# Mutational trials of a nanobody against an FeS cluster biogenesis domain-containing protein

An aspartate flanked by two leucines marked the binding site on the target, an FeS cluster biogenesis domain-containing protein. The binder was a nanobody that approached this largely β-stranded surface mainly through its CDR3 loop. All structures and binding outcomes were computed, and none was measured.

Target sequence: MKCKITRNAAKVLKRELDKEENKDKKLRVLVTHAHGDHAHYGLDLDTPKENDVIVTTDKEIDVILEAGQPFLDGVKIDYLYFPEEGFVITNPSQGNHGDH

Starting nanobody: QVQLVESGGGSVQAGGSLRLSCAASGSISSFKAMAWFRQAPGKGREGVAVIGKGTFYGDAVKGRFTISQDNAKNTLYLQMNSLKPEDTAMYYCAANRLYLPGPDFDDYPGYLYWGQGTQVTVSS

Residues were numbered sequentially along each chain, without an antibody numbering scheme. Each trial mutated the best design so far, called the parent, and was compared with it.

## Trial 1: L100Y

L100Y was predicted to hurt binding. Binder Leu100 had only grazed target Glu85 and Gly86, and the tyrosine variant could not be placed reliably on the target. Such light contacts did not explain the loss, and leucine was retained.

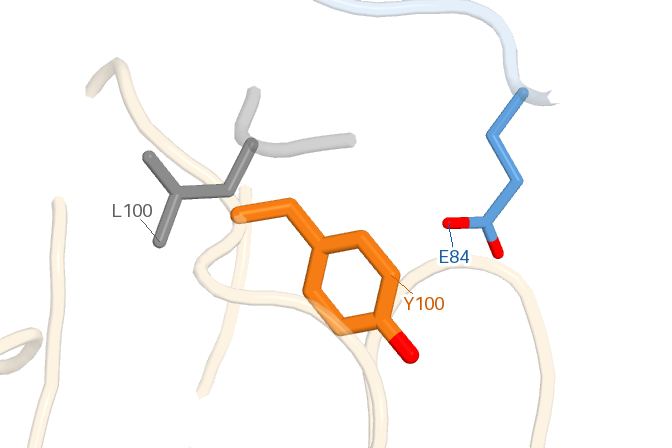
L100Y near target Glu84, with the old side chain in gray, the new one in orange and the target in blue. Each close-up shows one of several predicted models, with close polar atoms joined by dashes; the text counts only contacts that most of the models share.

## Trial 2: R97F

Introduced into the binder, R97F compromised the predicted affinity. Arg97 had packed against target Asp44 and formed a salt bridge with it, despite lying near the like-charged target Lys25. The variant gave no dependable model and was dropped. Losing the salt bridge probably outweighed any relief from repulsion.

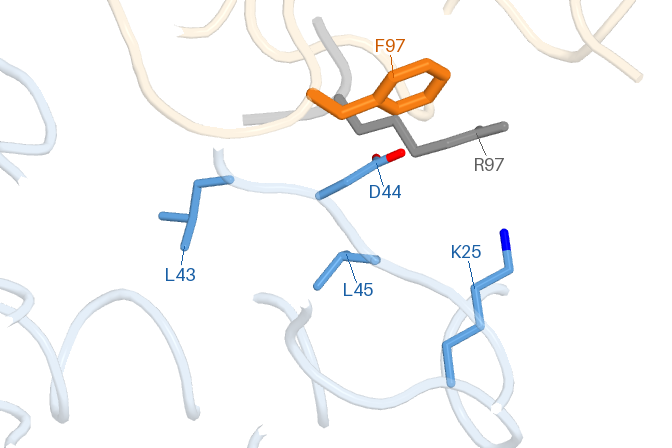
R97F superimposed on the parent's pose, with target Lys25, Leu43, Asp44 and Leu45.

## Trial 3: L112P

For L112P, the computed change in binding was a decrease. Leu112 had rested against target Leu30 and Asp44, whereas the variant's placement was uncertain. Proline has a shorter reach and restricts the backbone, either of which might have disturbed this packing. The parent was kept.

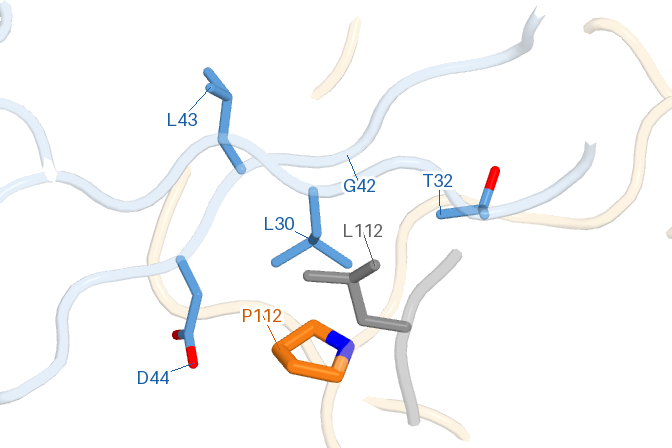
L112P with target Leu30, Thr32, Gly42, Leu43 and Asp44.

## Trial 4: L100S

The L100S variant was predicted to bind less tightly than the parent. It lacked a reliable pose and was discarded. Since both a larger and a smaller hydroxyl-bearing residue had fared worse, the aliphatic Leu100 may have supported the loop in a way its slight target contacts did not reveal.

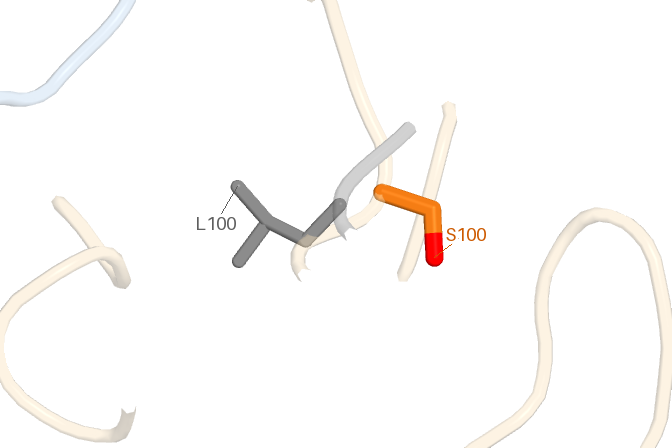
L100S overlaid on the parent's pose, with no target residue near enough to draw.

## Trial 5: L98F

L98F was modelled as a probably better binder. Leu98 had packed against target Glu16, Leu43, Asp44, Leu45 and Phe87. Phenylalanine kept these partners and also reached target Leu13 and Leu27, suggesting that the ring better filled a mostly hydrophobic pocket between helix and strands.

Nearby, binder Tyr99 gained packing and a hydrogen bond with target Glu84, and binder Leu100 settled against target Phe87. This variant became the parent.

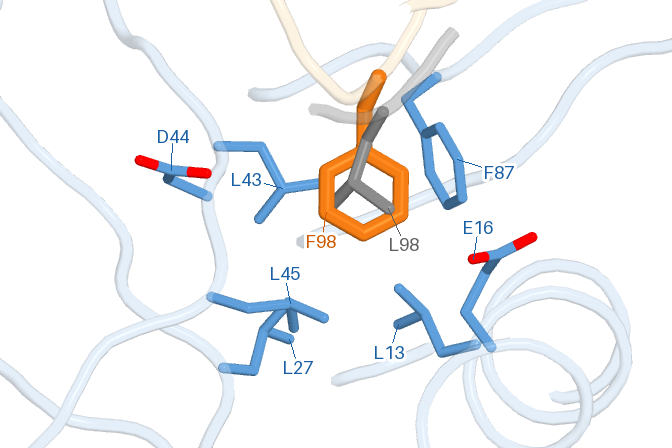
L98F among target Leu13, Glu16, Leu27, Leu43, Asp44, Leu45 and Phe87.

## Trial 6: G110V

The computed verdict on G110V was unchanged binding. Gly110 had just brushed target Thr32, and valine made no persistent contact with the target. The added side chain apparently found nothing to engage in this parent and was not adopted.

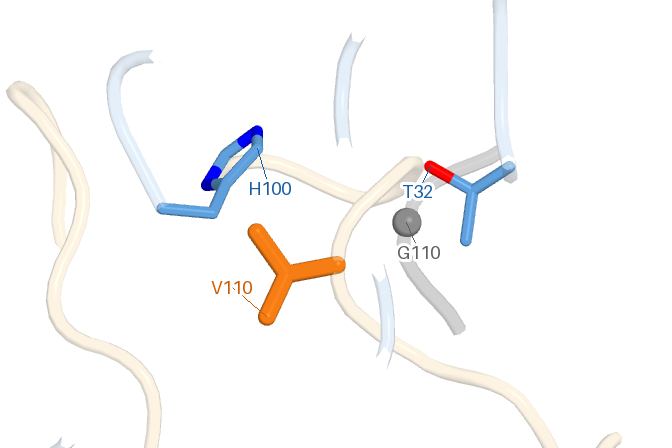
G110V with target Thr32 and His100.

## Trial 7: R97V/F98M/L112I

R97V/F98M/L112I was predicted to hurt binding severely. In the parent, Arg97 paired with target Asp44, Phe98 occupied the hydrophobic pocket, and Leu112 lay against target Leu30 and Asp44. The variant yielded no trustworthy complex and was rejected. Removing both the charge and the ring plausibly contributed, although no single mutation could be blamed.

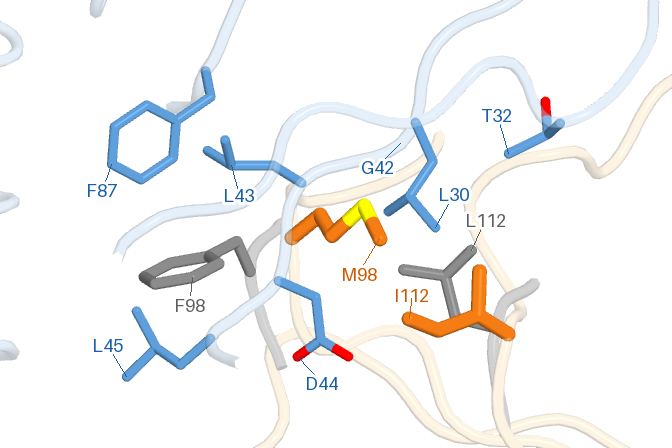
F98M/L112I superimposed on the parent's pose, with target residues including Leu30, Asp44, Leu45 and Phe87.

## Trial 8: G102P

Introducing G102P conserved the predicted affinity. Neither glycine nor proline made lasting contact with the target. The loop seemed to tolerate a stiffer backbone here without benefiting from it, and the parent stayed as it was.

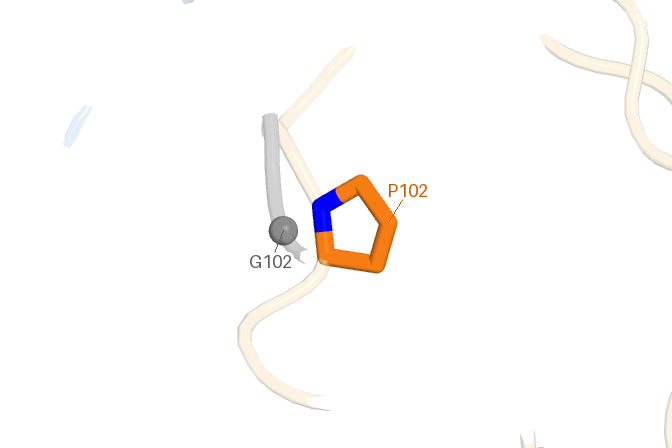
G102P, with no target residue close enough to be shown.

## Trial 9: Y99L/G102P/L112V

Y99L/G102P/L112V brought an increase in computed binding. Leu99 gave up the tyrosine's hydrogen bond and packing with target Glu84 and lay against target Glu85 and Gly86, preserving the backbone hydrogen bond to target Phe87. Pro102 now packed against Glu84, while Val112 added target Gly42 to its position's contacts with Leu30 and Asp44.

Elsewhere, binder Tyr108 gained packing with target His33 and His40 and a backbone hydrogen bond to the latter. Binder Leu100 lost target Phe87 and Ile89, and binder Pro101 lost Glu84. Because G102P alone had been neutral, the benefit presumably required at least one of the other mutations. All three were carried forward.

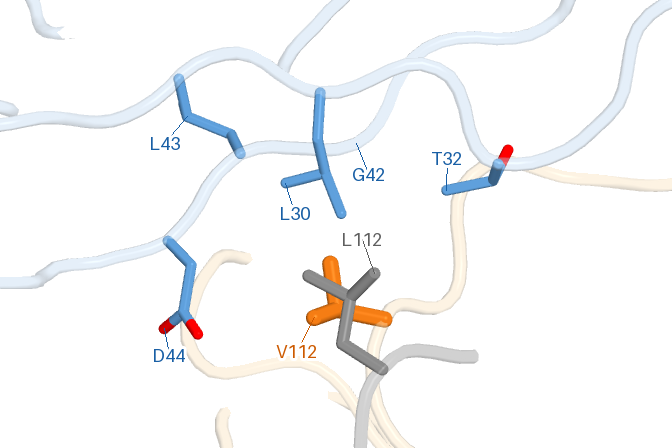
L112V with target Leu30, Thr32, Gly42, Leu43 and Asp44.

## Trial 10: Y113V

The complex with the Y113V variant was predicted to be far less tight than the parent's. Tyr113 had both packed against and hydrogen-bonded to target Asp44, whereas valine held no stable contact. A short side chain without a hydroxyl probably could replace neither interaction with the carboxylate, and tyrosine was retained.

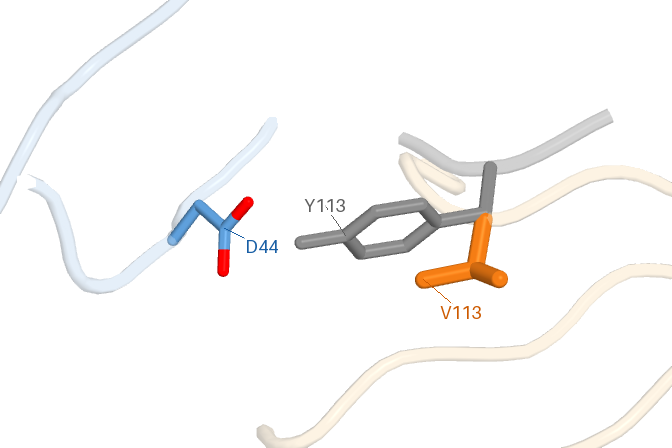
Y113V with target Asp44.

## Trial 11: P101I/P102R/Y108I

P101I/P102R/Y108I was modelled as a probably worse binder. Ile101 kept the proline's contacts with target Gly86 and Val88, adding target Leu80, Glu84 and Glu85 and a backbone hydrogen bond with Phe87. Binder Leu100 also regained Phe87. Arg102 exchanged packing against Glu84 for a backbone hydrogen bond, without forming a salt bridge.

Ile108, however, lost the tyrosine's hold on target His33 and His40. That loss, or greater loop flexibility without the two prolines, may have outweighed the new contacts. The set was discarded.

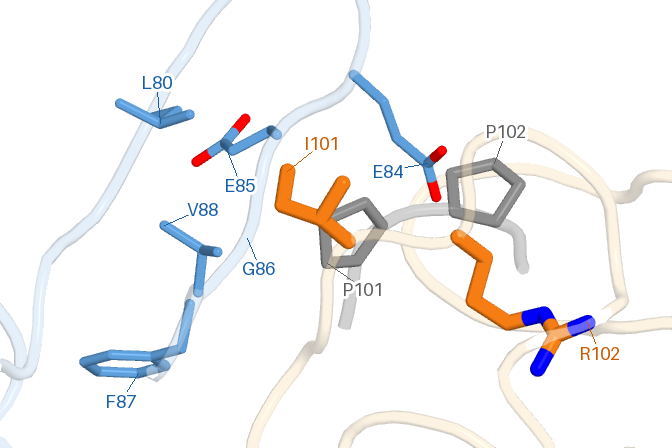
P101I/P102R with target Leu80 and Glu84 through Val88.

## Trial 12: F98M/P101L/Y108R

For F98M/P101L/Y108R, the predicted verdict was greatly reduced binding. Met98 kept target Leu43, Leu45 and Phe87 but lost Leu13, Glu16, Leu27 and Asp44. Leu101 made the same contacts as Ile101 had, and Arg108 did not engage the target histidines.

Binder Leu100 gained target Ile89, but binder Lys53, Arg97 and Pro102 lost packing with target Glu85, Leu45 and Glu84, respectively. An underfilled pocket could explain why the loss exceeded that of trial 11, although F98M was not isolated. The parent was kept.

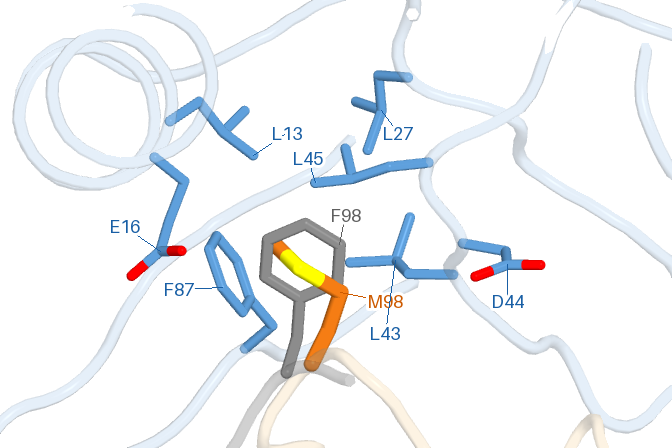
F98M among target Leu13, Glu16, Leu27, Leu43, Asp44, Leu45 and Phe87.

## Trial 13: P109K

P109K produced essentially no change in computed binding. Pro109 had only skimmed target Thr32 and Asp99. Lysine formed a backbone hydrogen bond to Thr32 and packed against target His33 and His40, while binder Leu100 regained target Phe87.

These gains were apparently offset, as binder Asp107 and Tyr108 lost hydrogen bonds to His40 and binder Pro102 left target Glu84. The mutation was not adopted here.

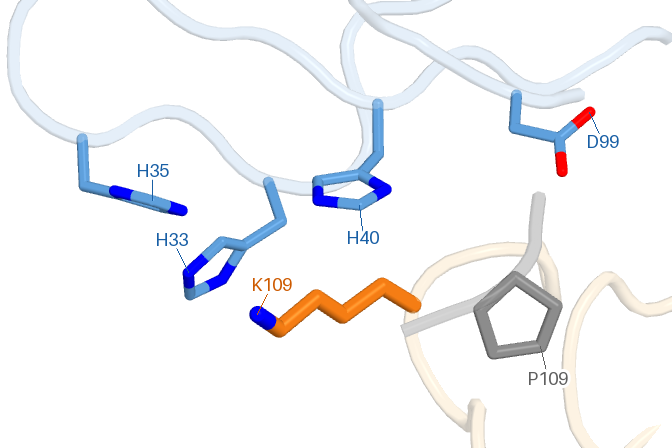
P109K with target His33, His35, His40 and Asp99.

## Trial 14: P102Y

The P102Y variant was expected to bind about as tightly as the parent. Proline had packed against target Glu84, which tyrosine hardly touched. Binder Tyr108 lost target His33 and His40, while binder Pro109 gained packing with His40 and a backbone hydrogen bond to target Thr32. This seemed an even exchange, and Pro102 was retained.

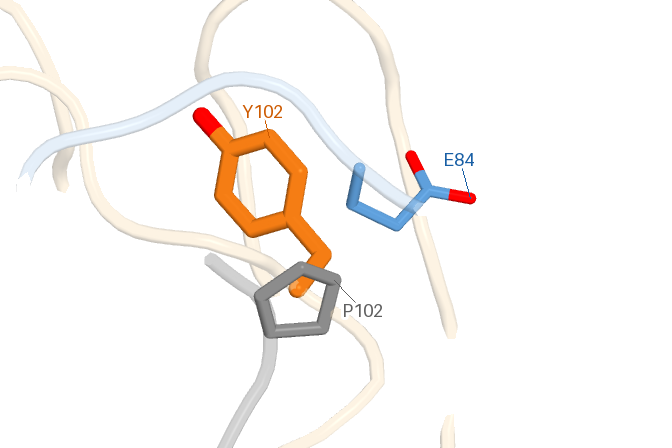
P102Y with target Glu84.

## Trial 15: F98E/P101W/Y111R

F98E/P101W/Y111R was predicted to be a much worse binder. Phe98 had filled the pocket, Pro101 had rested against target Gly86 and Val88, and Tyr111 had grazed target Thr32. The variant could not be positioned with confidence and was rejected. Burying a carboxylate among leucines is costly, making F98E a plausible cause, but the other mutations may have contributed.

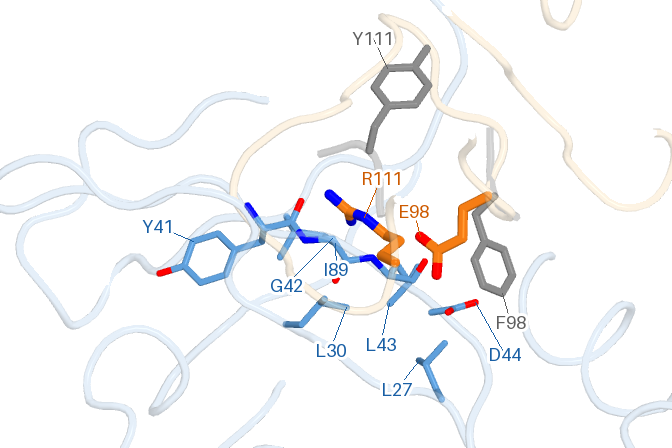
F98E/Y111R overlaid on the parent's pose, with target residues including Leu27, Leu30, Leu43 and Asp44.

## Trial 16: P103S

The computed verdict on P103S was improved binding. Pro103 had no persistent target contact in the parent, whereas serine hydrogen-bonded to target Glu84 through both backbone and side chain. Replacing proline frees an amide NH, and serine adds a hydroxyl, both suitable donors for an acidic residue. These bonds likely outweighed the one lost between binder Asp107 and target His40. The variant became the parent.

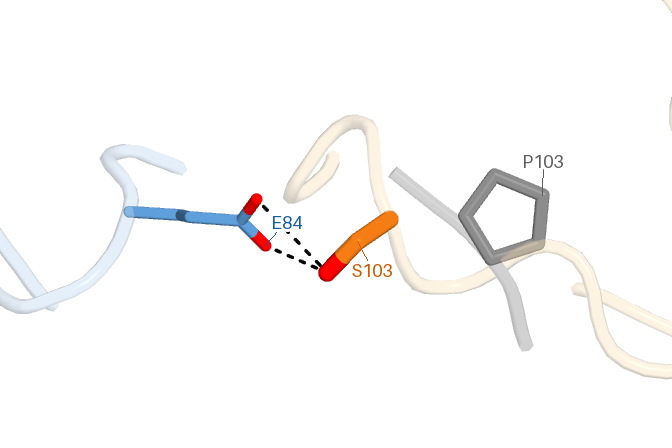
P103S with target Glu84.

## Trial 17: N96Q/L99Q/L100M

N96Q/L99Q/L100M was predicted to hurt binding greatly. Gln96 lost the asparagine's faint contact with target Leu43. Gln99 kept the backbone bond with target Phe87 but traded packing against target Glu85 and Gly86 for a hydrogen bond to the Glu85 backbone. Unlike the lightly engaged leucine, Met100 packed against target Gly42, Phe87 and Ile89.

Binder Pro101 replaced Pro102 against target Glu84, binder Lys53 lost its packing with Glu85, and binder Lys32 moved clear of target Lys19. These mixed changes did not readily explain so large a loss. The set was dropped.

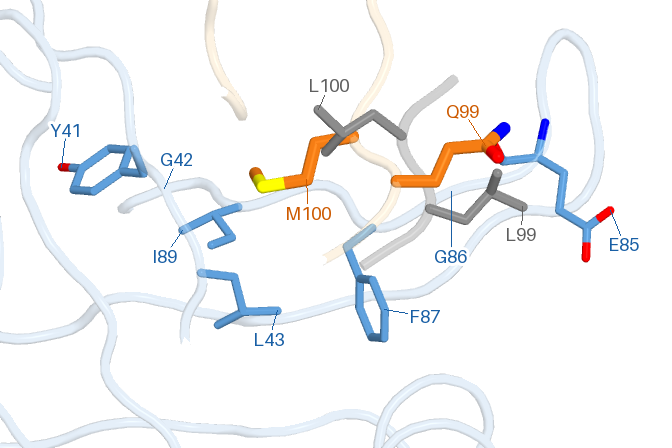
L99Q/L100M with target residues including Gly42, Glu85, Gly86, Phe87 and Ile89.

## Trial 18: M34L/P109K/G110V

Introduced together, M34L/P109K/G110V improved the predicted affinity. Position 34, in CDR1, made no stable target contact before or after. Pro109 had only brushed target Thr32, whereas Lys109 formed a backbone hydrogen bond to it and packed against target His33 and His40. Val110 replaced glycine's faint contacts with target Tyr41 and Gly42 by packing against His40, which binder Tyr108 released.

Binder Gln1 also gained a hydrogen bond to target Asp46, and binder Asp104 met target His100. P109K and G110V had each been neutral in earlier parents, so the gain could have reflected their cooperation, the changed background or an indirect effect of M34L. All three were kept.

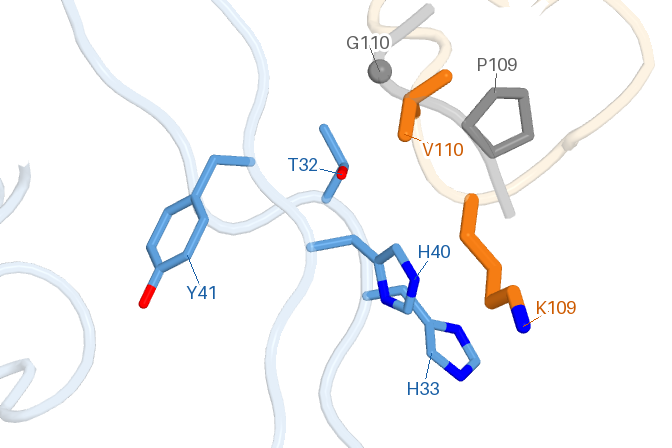
P109K/G110V with target Thr32, His33, His40 and Tyr41.

## M34L/L98F/Y99L/G102P/P103S/P109K/G110V/L112V

The trial 18 variant, carrying these accumulated mutations, was the best design overall. It was predicted to bind far better than the starting nanobody, and its interface was modelled with confidence.

Final nanobody: QVQLVESGGGSVQAGGSLRLSCAASGSISSFKALAWFRQAPGKGREGVAVIGKGTFYGDAVKGRFTISQDNAKNTLYLQMNSLKPEDTAMYYCAANRFLLPPSDFDDYKVYVYWGQGTQVTVSS

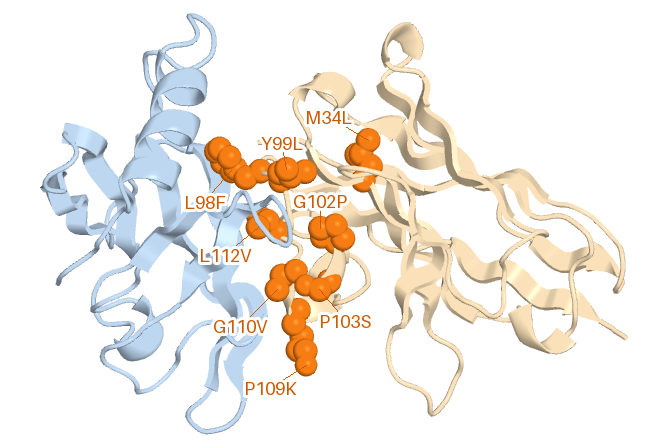
The whole final complex, with the target in pale blue, the binder in pale orange and side chains differing from the start as orange spheres.

The predictions favored an interface carried by CDR3. At its core, binder Phe98 placed an aromatic ring in the pocket lined by target Leu13, Leu27, Leu43, Leu45 and Phe87. Target Asp44 was best served by a positive Arg97 and a hydrogen-bonding Tyr113, with an aliphatic residue alongside at binder position 112.

At the target's acidic Glu84–Glu85 loop, the models favored a small hydrogen-bond donor at binder position 103. This was accompanied by a salt bridge from binder Lys53 and nonpolar packing from binder Leu99, Pro101 and Pro102, with the Leu99 backbone paired to target Phe87. Binder Lys109 and Val110 covered the target's His33–His40 patch, although their benefit appeared only in a combined variant.

The predictions argued against replacing binder Arg97 or Tyr113 with nonpolar residues, against proline at 112, and against tyrosine or serine at 100. Combinations that removed the ring at 98, replaced both Pro101 and Tyr108, or included glutamine at 99 were also disfavored, even when they made new contacts.